Redesigning a Minibinder for an Rrf2 Family Transcriptional Regulator

The target is an Rrf2 family transcriptional regulator from Lactobacillaceae, with the sequence: MQLTRAFEQATCIIVLLATQDPEHTISSEVIHHRLGGSQTYLRKIIRKLVVAGLVKSVSGNSGGFTLARPASEVSIYDVVLATEGQIKSYPDTGKLDTVFNDFQPVAKQGTLIINAAFHKADMLWANELKKQTVSGLIIETMGHPDIPVIDWNQSAEQRELLIQKIIKNLK

The starting design is a minibinder of 78 residues: SLDDLFEGEFVDTPAGRFFERLVDRRFDERFGFDMYESAEDEEERRRRQREMDDVWDEMEDLYEDFLENPDLLAELAQ

Computed backbone of the complex, before any changes:
Amino acid sequence: MQLTRAFEQATCIIVLLATQDPEHTISSEVIHHRLGGSQTYLRKIIRKLVVAGLVKSVSGNSGGFTLARPASEVSIYDVVLATEGQIKSYPDTGKLDTVFNDFQPVAKQGTLIINAAFHKADMLWANELKKQTVSGLIIETMGHPDIPVIDWNQSAEQRELLIQKIIKNLK
Amino acid sequence: SLDDLFEGEFVDTPAGRFFERLVDRRFDERFGFDMYESAEDEEERRRRQREMDDVWDEMEDLYEDFLENPDLLAELAQ
Repeated sequence: MQLTRAFEQATCIIVLLATQDPEHTISSEVIHHRLGGSQTYLRKIIRKLVVAGLVKSVSGNSGGFTLARPASEVSIYDVVLATEGQIKSYPDTGKLDTVFNDFQPVAKQGTLIINAAFHKADMLWANELKKQTVSGLIIETMGHPDIPVIDWNQSAEQRELLIQKIIKNLK
Repeated sequence: SLDDLFEGEFVDTPAGRFFERLVDRRFDERFGFDMYESAEDEEERRRRQREMDDVWDEMEDLYEDFLENPDLLAELAQ
């Protein structure tokens, strides 16, 4: 099973917002510039995140997006759920029942057993990702107890100077 | 799928840009000014996710219809 590109892009958006100066939103144009691709696809992803209560939109001239909750309260599973919905790894199209139709009701019982086995695996997978927060991901990546604060709206030169200071201070 | 098409080179073609505008218009028609409102509870969140997925699936079906009639999309994109 492989998550979609929507999840990967959603994770990038969440990390951009988590590292953004809380006094400033990030505009959709800035997010789109970094992600590339279709602006329509970006709108779809952002909408899923907003509806899920992970991102909020701010209207007006300084409008844009910010996290709706602290990064420490956003799990990786929250992002999965927002973009993928409930994970169901076993692709039950009725094929077992069709191939082994001469063996009913045993074939139906086998279908129920395999669905239950994969549901249990899905729940274990989900529960592990619920333990992992966006803040924890960033902190582990940076090797530092605090999330860096960046203003992604600033020029590349201004960001580069701050980023170089942050990188220089990492172990 | 439509996700893959919008991540690829199709979006840079005239037909791709036209179809992207169709998708944007359909989302705006369906959701309007409430496009970026968060849900108040879990039941509403699931309903809104279903509605978004339904619009996306609708546009995917429309794209597949254009694949069966490729000259139509090219004509409309002009």

The site centers on a helical stretch of the target that runs from Gln39 to Val51. It presents basic side chains (Arg43, Lys44, Arg47 and Lys48) among Thr40, Tyr41 and the hydrophobic Ile46, Val50 and Val51. Bordering it are the target's Ser38 in a loop, Arg5, Ala6 and Gln9 in a helix, and strand residues including Phe65. All structures and binding effects described here come from computation and have yet to be tested at the bench.

The starting design cannot be placed reliably on the target. Each candidate is made from the best design so far and compared with it, and its mutations are discarded unless they are said to be kept.

The first candidate carries Phe6→Thr + Glu7→Leu + Phe31→Trp, and its predicted binding falls short of the starting design's. The mutations remove an aromatic ring and a charge from the binder's first helix and enlarge a ring in its second. Neither design has a dependable binding position, so contacts cannot explain the difference.

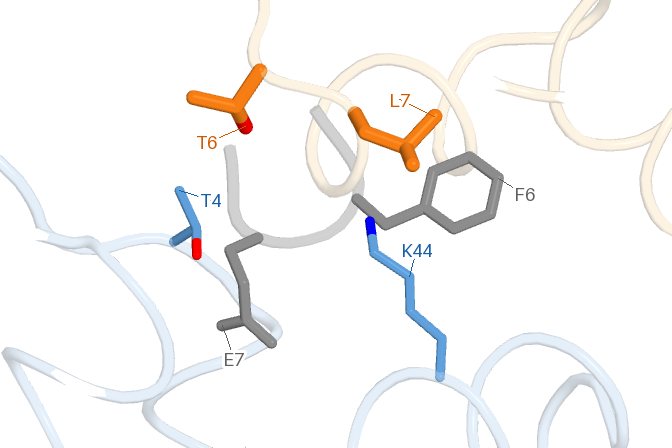
Glu7→Leu and Phe6→Thr near target Thr4 and Lys44, with the old binder laid onto the new pose, old side chains in gray, new ones in orange and target residues in blue. The close-ups each come from a single predicted structure, whose polar contacts are dashed; the text counts only contacts that most of the models share.

Glu20→Lys + Ser38→Lys + Arg48→Met is predicted to weaken binding. Again the binder's placement is uncertain. The combination makes the binder less negative, which might be unhelpful against a basic surface, but there are no trustworthy contacts to support that idea.

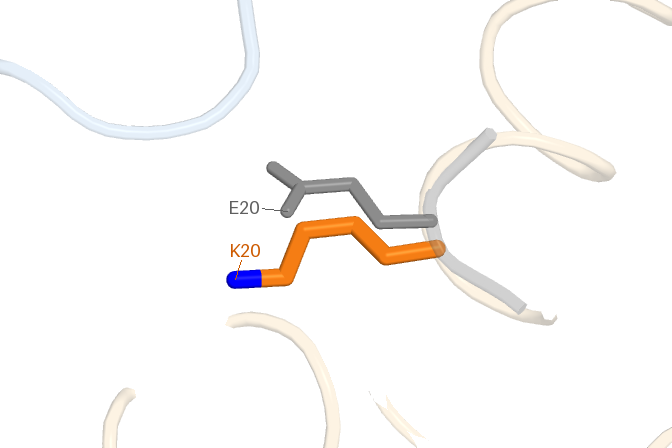
Glu20→Lys, with the old binder laid onto the new pose and no target residue close enough to be drawn.

When Ala15→Asn + Arg48→Met is introduced, the modelled complex is far tighter, and both mutations are kept. The binder now has a defined position. Met48, in its third helix, rests against target Val51 and forms a backbone hydrogen bond with target Arg47, while Asn15, in its second helix, makes no consistent contact. A neutral, hydrophobic side chain plausibly suits this spot better than an arginine that would repel the target's own. However, Met48 was also present in the previous candidate, so it does not guarantee a gain and cannot take sole credit.

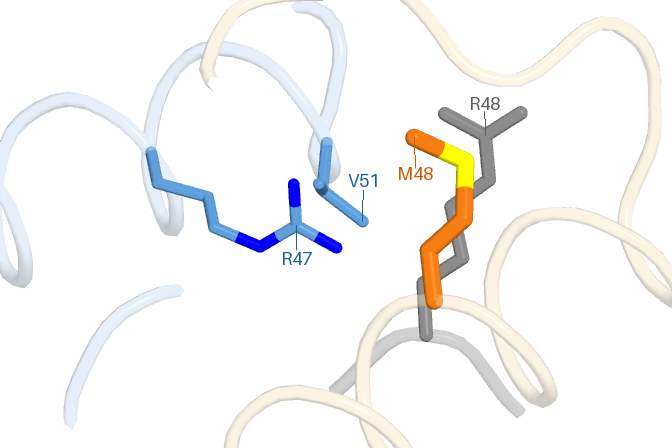
Arg48→Met beside target Arg47 and Val51.

Computationally, the binder carrying Phe6→Tyr binds much less favorably than the best design so far. Both rings, projecting from the first helix, lie against target Ser38, Thr40 and Tyr41. The unchanged contacts do not account for the loss, although the added hydroxyl may be costly to bury there.

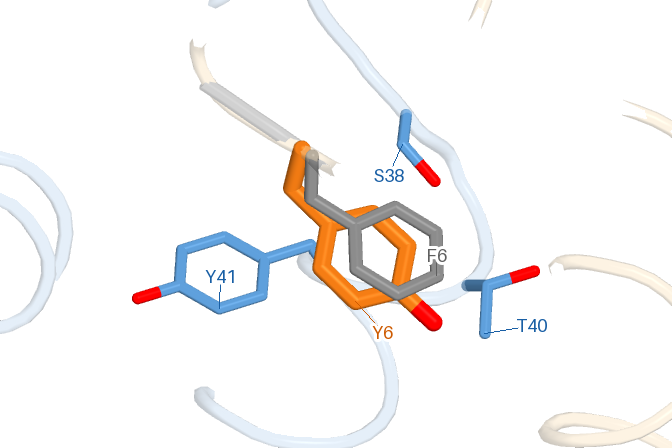
Phe6→Tyr beside target Ser38, Thr40 and Tyr41.

With Gln49→Tyr present, the binder's hold on the target is expected to loosen considerably. Gln49, in the third helix, only grazes target Val51. The tyrosine instead lies against target Arg47, with a backbone hydrogen bond to it, and the whole binder sits differently. New contacts at one residue need not be a gain when they come with a rearranged interface.

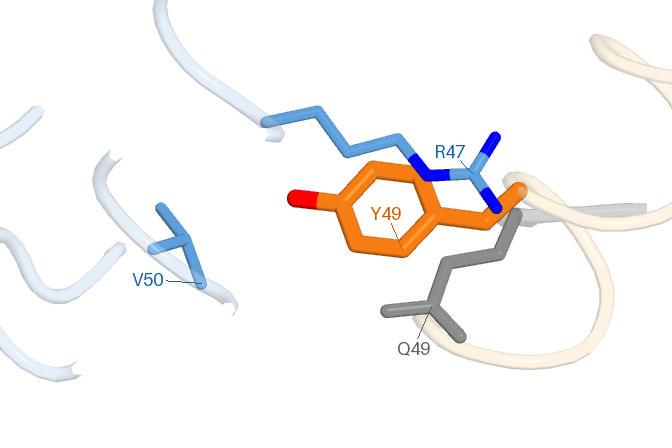
Gln49→Tyr near target Arg47 and Val50, with the old binder laid onto the new pose.

Due to Ala39→Pro, the predicted interaction is reinforced, and the mutation is kept. In the loop between the binder's second and third helices, Ala39 scarcely reaches target Val51, whereas proline settles against it. The ring probably supplies more nonpolar surface for the valine, and it may also stiffen the loop in a useful shape.

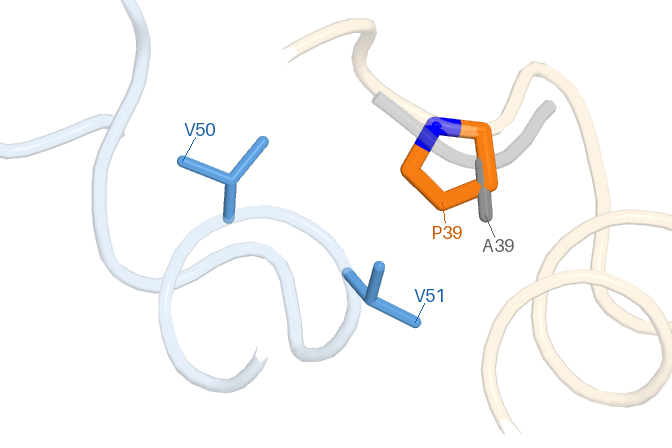
Ala39→Pro beside target Val50 and Val51.

The Gln49→Ile + Met52→Val variant is predicted to underperform the best design so far by a wide margin. Ile49 meets target Lys48, Val51 and Ala52, well beyond the glutamine's light touch. At position 52, also in the third helix, methionine lay against target Lys44 and Arg47, while valine touches Arg47 and Lys48. The binder shifts, gaining a salt bridge from its Asp4 to target Arg5, among other contacts. In exchange, its Glu20 loses a hydrogen bond to target Thr40, and its Phe27 leaves target Thr40 and Arg43. Both new residues branch at the β-carbon, which helices tend to disfavor, but their effects cannot be separated.

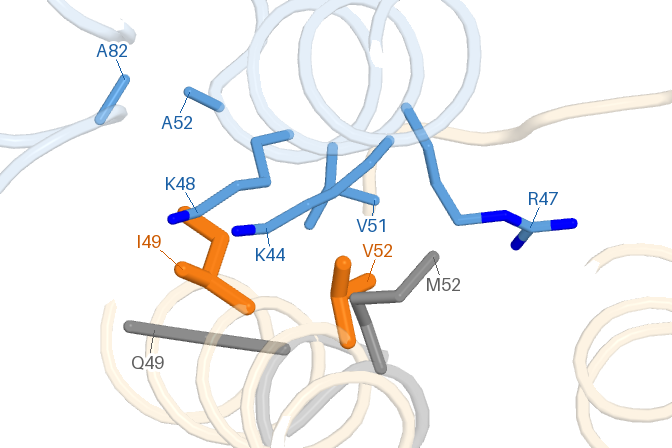
Met52→Val and Gln49→Ile among target Lys44, Arg47, Lys48, Val51 and Ala52.

Glu7→Gln + Glu37→Arg + Met52→Leu improves predicted binding, and all three mutations are kept. Glu7 touched target Arg5 and Tyr41 and formed a hydrogen bond with the tyrosine. Gln7 stays against both, trading that bond for one to target Gln9 and a backbone hydrogen bond with Arg5; its amide can donate hydrogen bonds as well as accept them. Leu52 retains the methionine's contacts with target Lys44 and Arg47 and adds Lys48, presumably using the hydrocarbon stems of these side chains. Loop residue 37 only skims target Val50, before and after. Elsewhere, binder Asp34 gains a backbone hydrogen bond with target Arg47, while some contacts around target Ser38 and Thr40 lapse. The improvement belongs to the set as a whole.

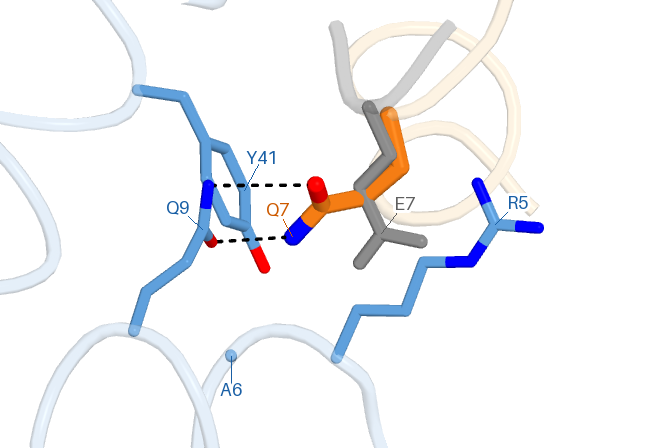
Glu7→Gln among target Arg5, Ala6, Gln9 and Tyr41.

When Leu52→Asn is introduced, the modelled complex is weaker. Asparagine forms a hydrogen bond with target Arg47 and stays against it, but gives up the leucine's contacts with target Lys44 and Lys48. Binder Asp24 gains a salt bridge to target Lys44 as binder Asp3 loses its own. Broad nonpolar contact seems to be worth more at position 52 than a hydrogen bond, even among charged neighbors.

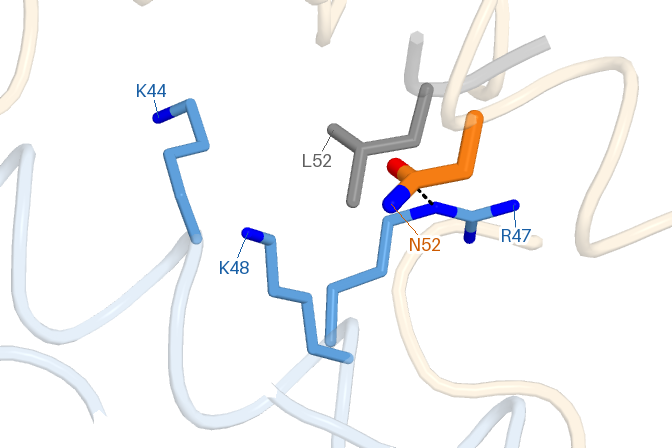
Leu52→Asn beside target Lys44, Arg47 and Lys48.

Computationally, the binder carrying Trp56→Phe binds less well than the best design so far. From the third helix, tryptophan spans target Tyr41 and Lys44. Phenylalanine reaches only Lys44, and binder Leu52 loses its contact with that lysine. The smaller ring is apparently unable to cover the same surface.

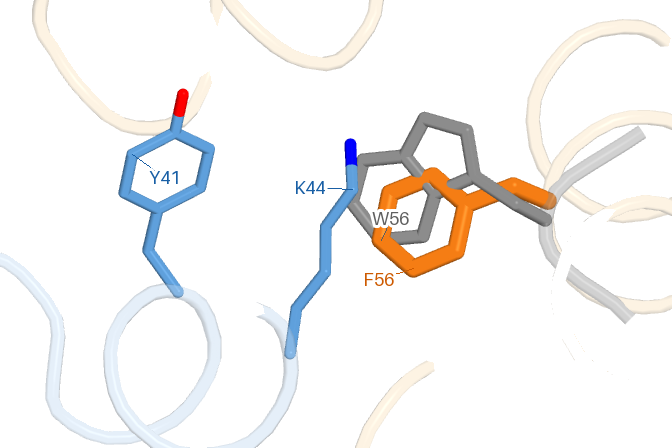
Trp56→Phe beside target Tyr41 and Lys44.

With Met48→Ile present, the binder's predicted hold loosens sharply. Isoleucine still touches target Val51, as methionine did, but the arrangement around target Arg47 changes. That arginine gains a backbone hydrogen bond with binder Arg37 while losing its contact with binder Phe31 and its salt bridge with binder Glu51. Hydrophobicity alone is evidently not enough, and methionine's flexible, unbranched chain may fit where a β-branched one disturbs its neighbors.

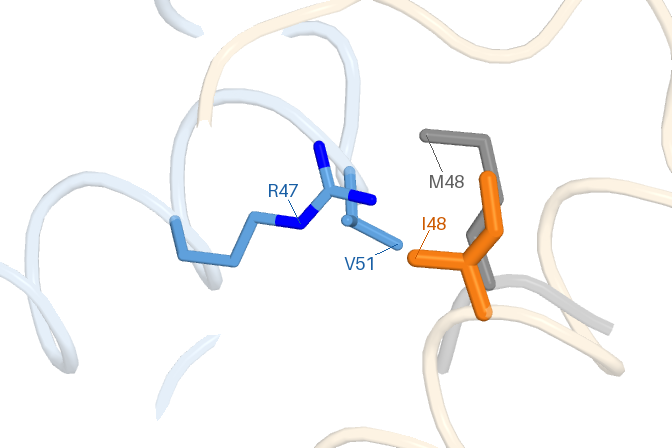
Met48→Ile beside target Arg47 and Val51.

Under Glu51→Met, the computed interaction is essentially undisturbed, and the best design so far retains its glutamate. This third-helix position exchanges a salt bridge with target Arg47 for a faint contact. Meanwhile, binder Tyr36 reaches target Asn61, and binder Met48 forms a backbone hydrogen bond with target Arg47. Either the salt bridge contributes little or these gains offset it, so its loss is unlikely to be the whole explanation for the previous result.

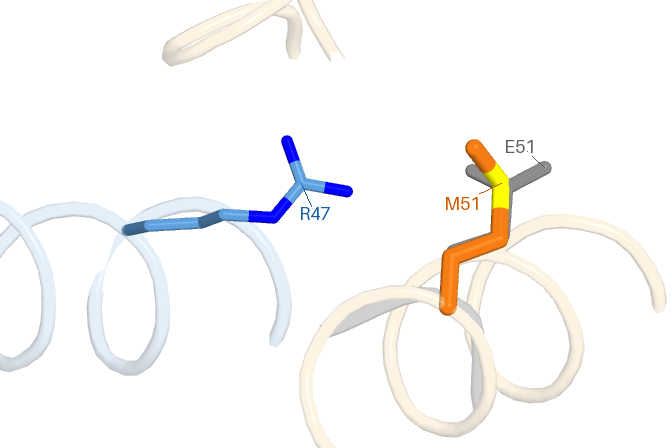
Glu51→Met beside target Arg47.

The Phe31→Trp + Pro39→Lys variant's predicted binding falls far below that of the best design so far. Tryptophan lies against target Arg47, as phenylalanine did, but Lys39 has no lasting contact to replace the proline's with target Val51. Binder Phe6 also leaves target Thr40, and binder Glu51 loses its salt bridge. Removing the proline is a plausible cause, given its earlier benefit, although the larger ring may contribute.

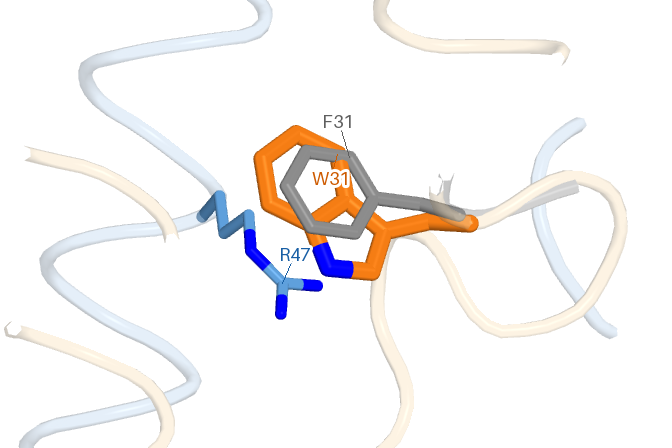
Phe31→Trp beside target Arg47.

Asp34→Leu + Tyr36→Phe + Gln49→Pro greatly weakens predicted binding. In the binder's loop, Leu34 loses the backbone hydrogen bond that Asp34 made with target Arg47. Phe36 preserves the tyrosine's contacts with target Ile46, Arg47 and Phe65 and adds Arg43. Pro49 sits closer against target Val51 than glutamine did, while binder Arg45 loses touch with that valine. Proline lacks the backbone NH that a helix uses for hydrogen bonding and may distort the third helix, but none of these mutations is tested alone.

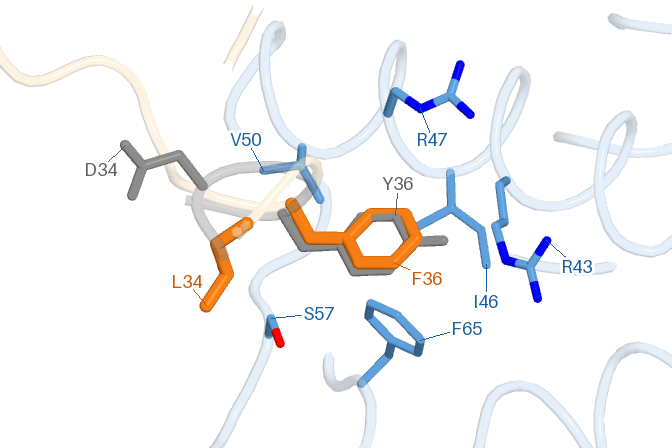
Tyr36→Phe and Asp34→Leu near target Arg43, Ile46, Arg47 and Phe65.

When Tyr36→Leu is introduced, the modelled complex is much weaker. The tyrosine lies against target Ile46, Arg47 and Phe65, whereas leucine merely brushes target Val50 and Val51. Binder Leu52 gains contact with target Val51, but binder Phe31 and Asp34 lose their interactions with target Arg47, and binder Phe27 leaves target Arg43. Since phenylalanine preserved the tyrosine's contacts, an aromatic ring seems to be what seats this part of the loop.

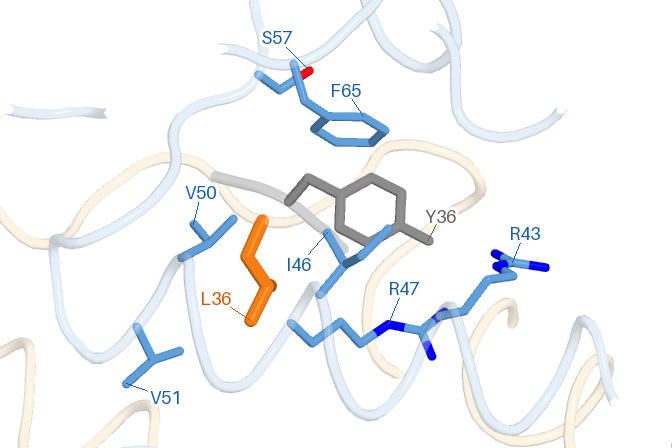
Tyr36→Leu with target Ile46, Arg47, Val50, Val51 and Phe65.

Computationally, the binder carrying Met35→Asp compares unfavorably with the best design so far. The loop methionine lies along target Arg43 and Arg47 and forms a backbone hydrogen bond with the latter. Aspartate, despite its complementary charge, hardly reaches Arg47. Binder Phe27 moves from target Arg43 to Arg47, and binder Asp28 loses its salt bridge with Arg43. A long nonpolar chain appears to serve these arginines better here than a short acid does.

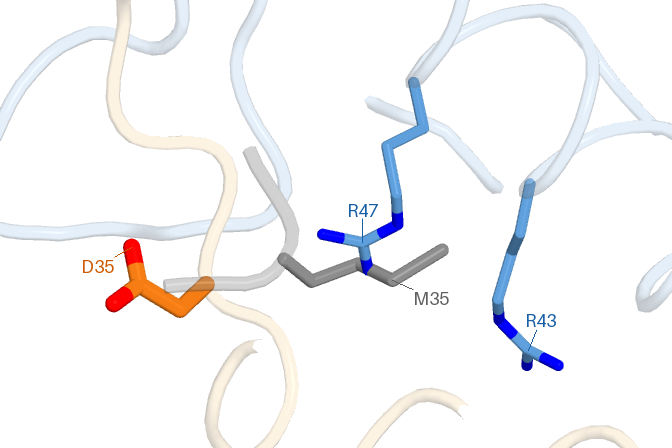
Met35→Asp beside target Arg43 and Arg47.

The best design overall carries Glu7→Gln + Ala15→Asn + Glu37→Arg + Ala39→Pro + Arg48→Met + Met52→Leu. It is predicted to bind far better than the starting design, through a confidently modelled interface. Its sequence is: SLDDLFQGEFVDTPNGRFFERLVDRRFDERFGFDMYRSPEDEEERRRMQRELDDVWDEMEDLYEDFLENPDLLAELAQ

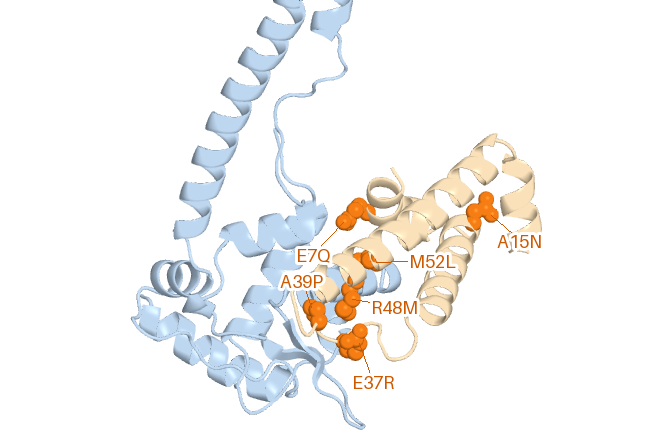
The final complex, with the target in pale blue, the binder in pale orange and the side chains that differ from the start as orange spheres.

The predictions favor a binder that covers the target's basic helix with well-fitted nonpolar side chains. Target Arg43, Lys44, Arg47 and Lys48 are best met by a long methionine at binder position 35, leucine at 52 and a broad tryptophan at 56, which also reaches target Tyr41. An aromatic ring at 36 engages target Ile46, Arg47 and Phe65, while proline at 39 and flexible methionine at 48 cover target Val51. Phenylalanine is preferred to tyrosine at 6, against target Thr40 and Tyr41. In the final model, binder Phe27 and Phe31 extend the nonpolar cover, Gln7 forms hydrogen bonds with target Arg5 and Gln9, and Asp3, Asp24 and Asp28 supply salt bridges, though none of these is tested alone. The salt bridge from binder Glu51 appears replaceable.

The predictions disfavor short polar residues at binder positions 35 and 52, smaller side chains at 36 and 56, and β-branching at 48. They also argue for leaving binder Gln49 in place, since every candidate that replaces it fares far worse. On this target, an added hydrogen bond or opposite charge is not expected to repay the loss of close nonpolar contact.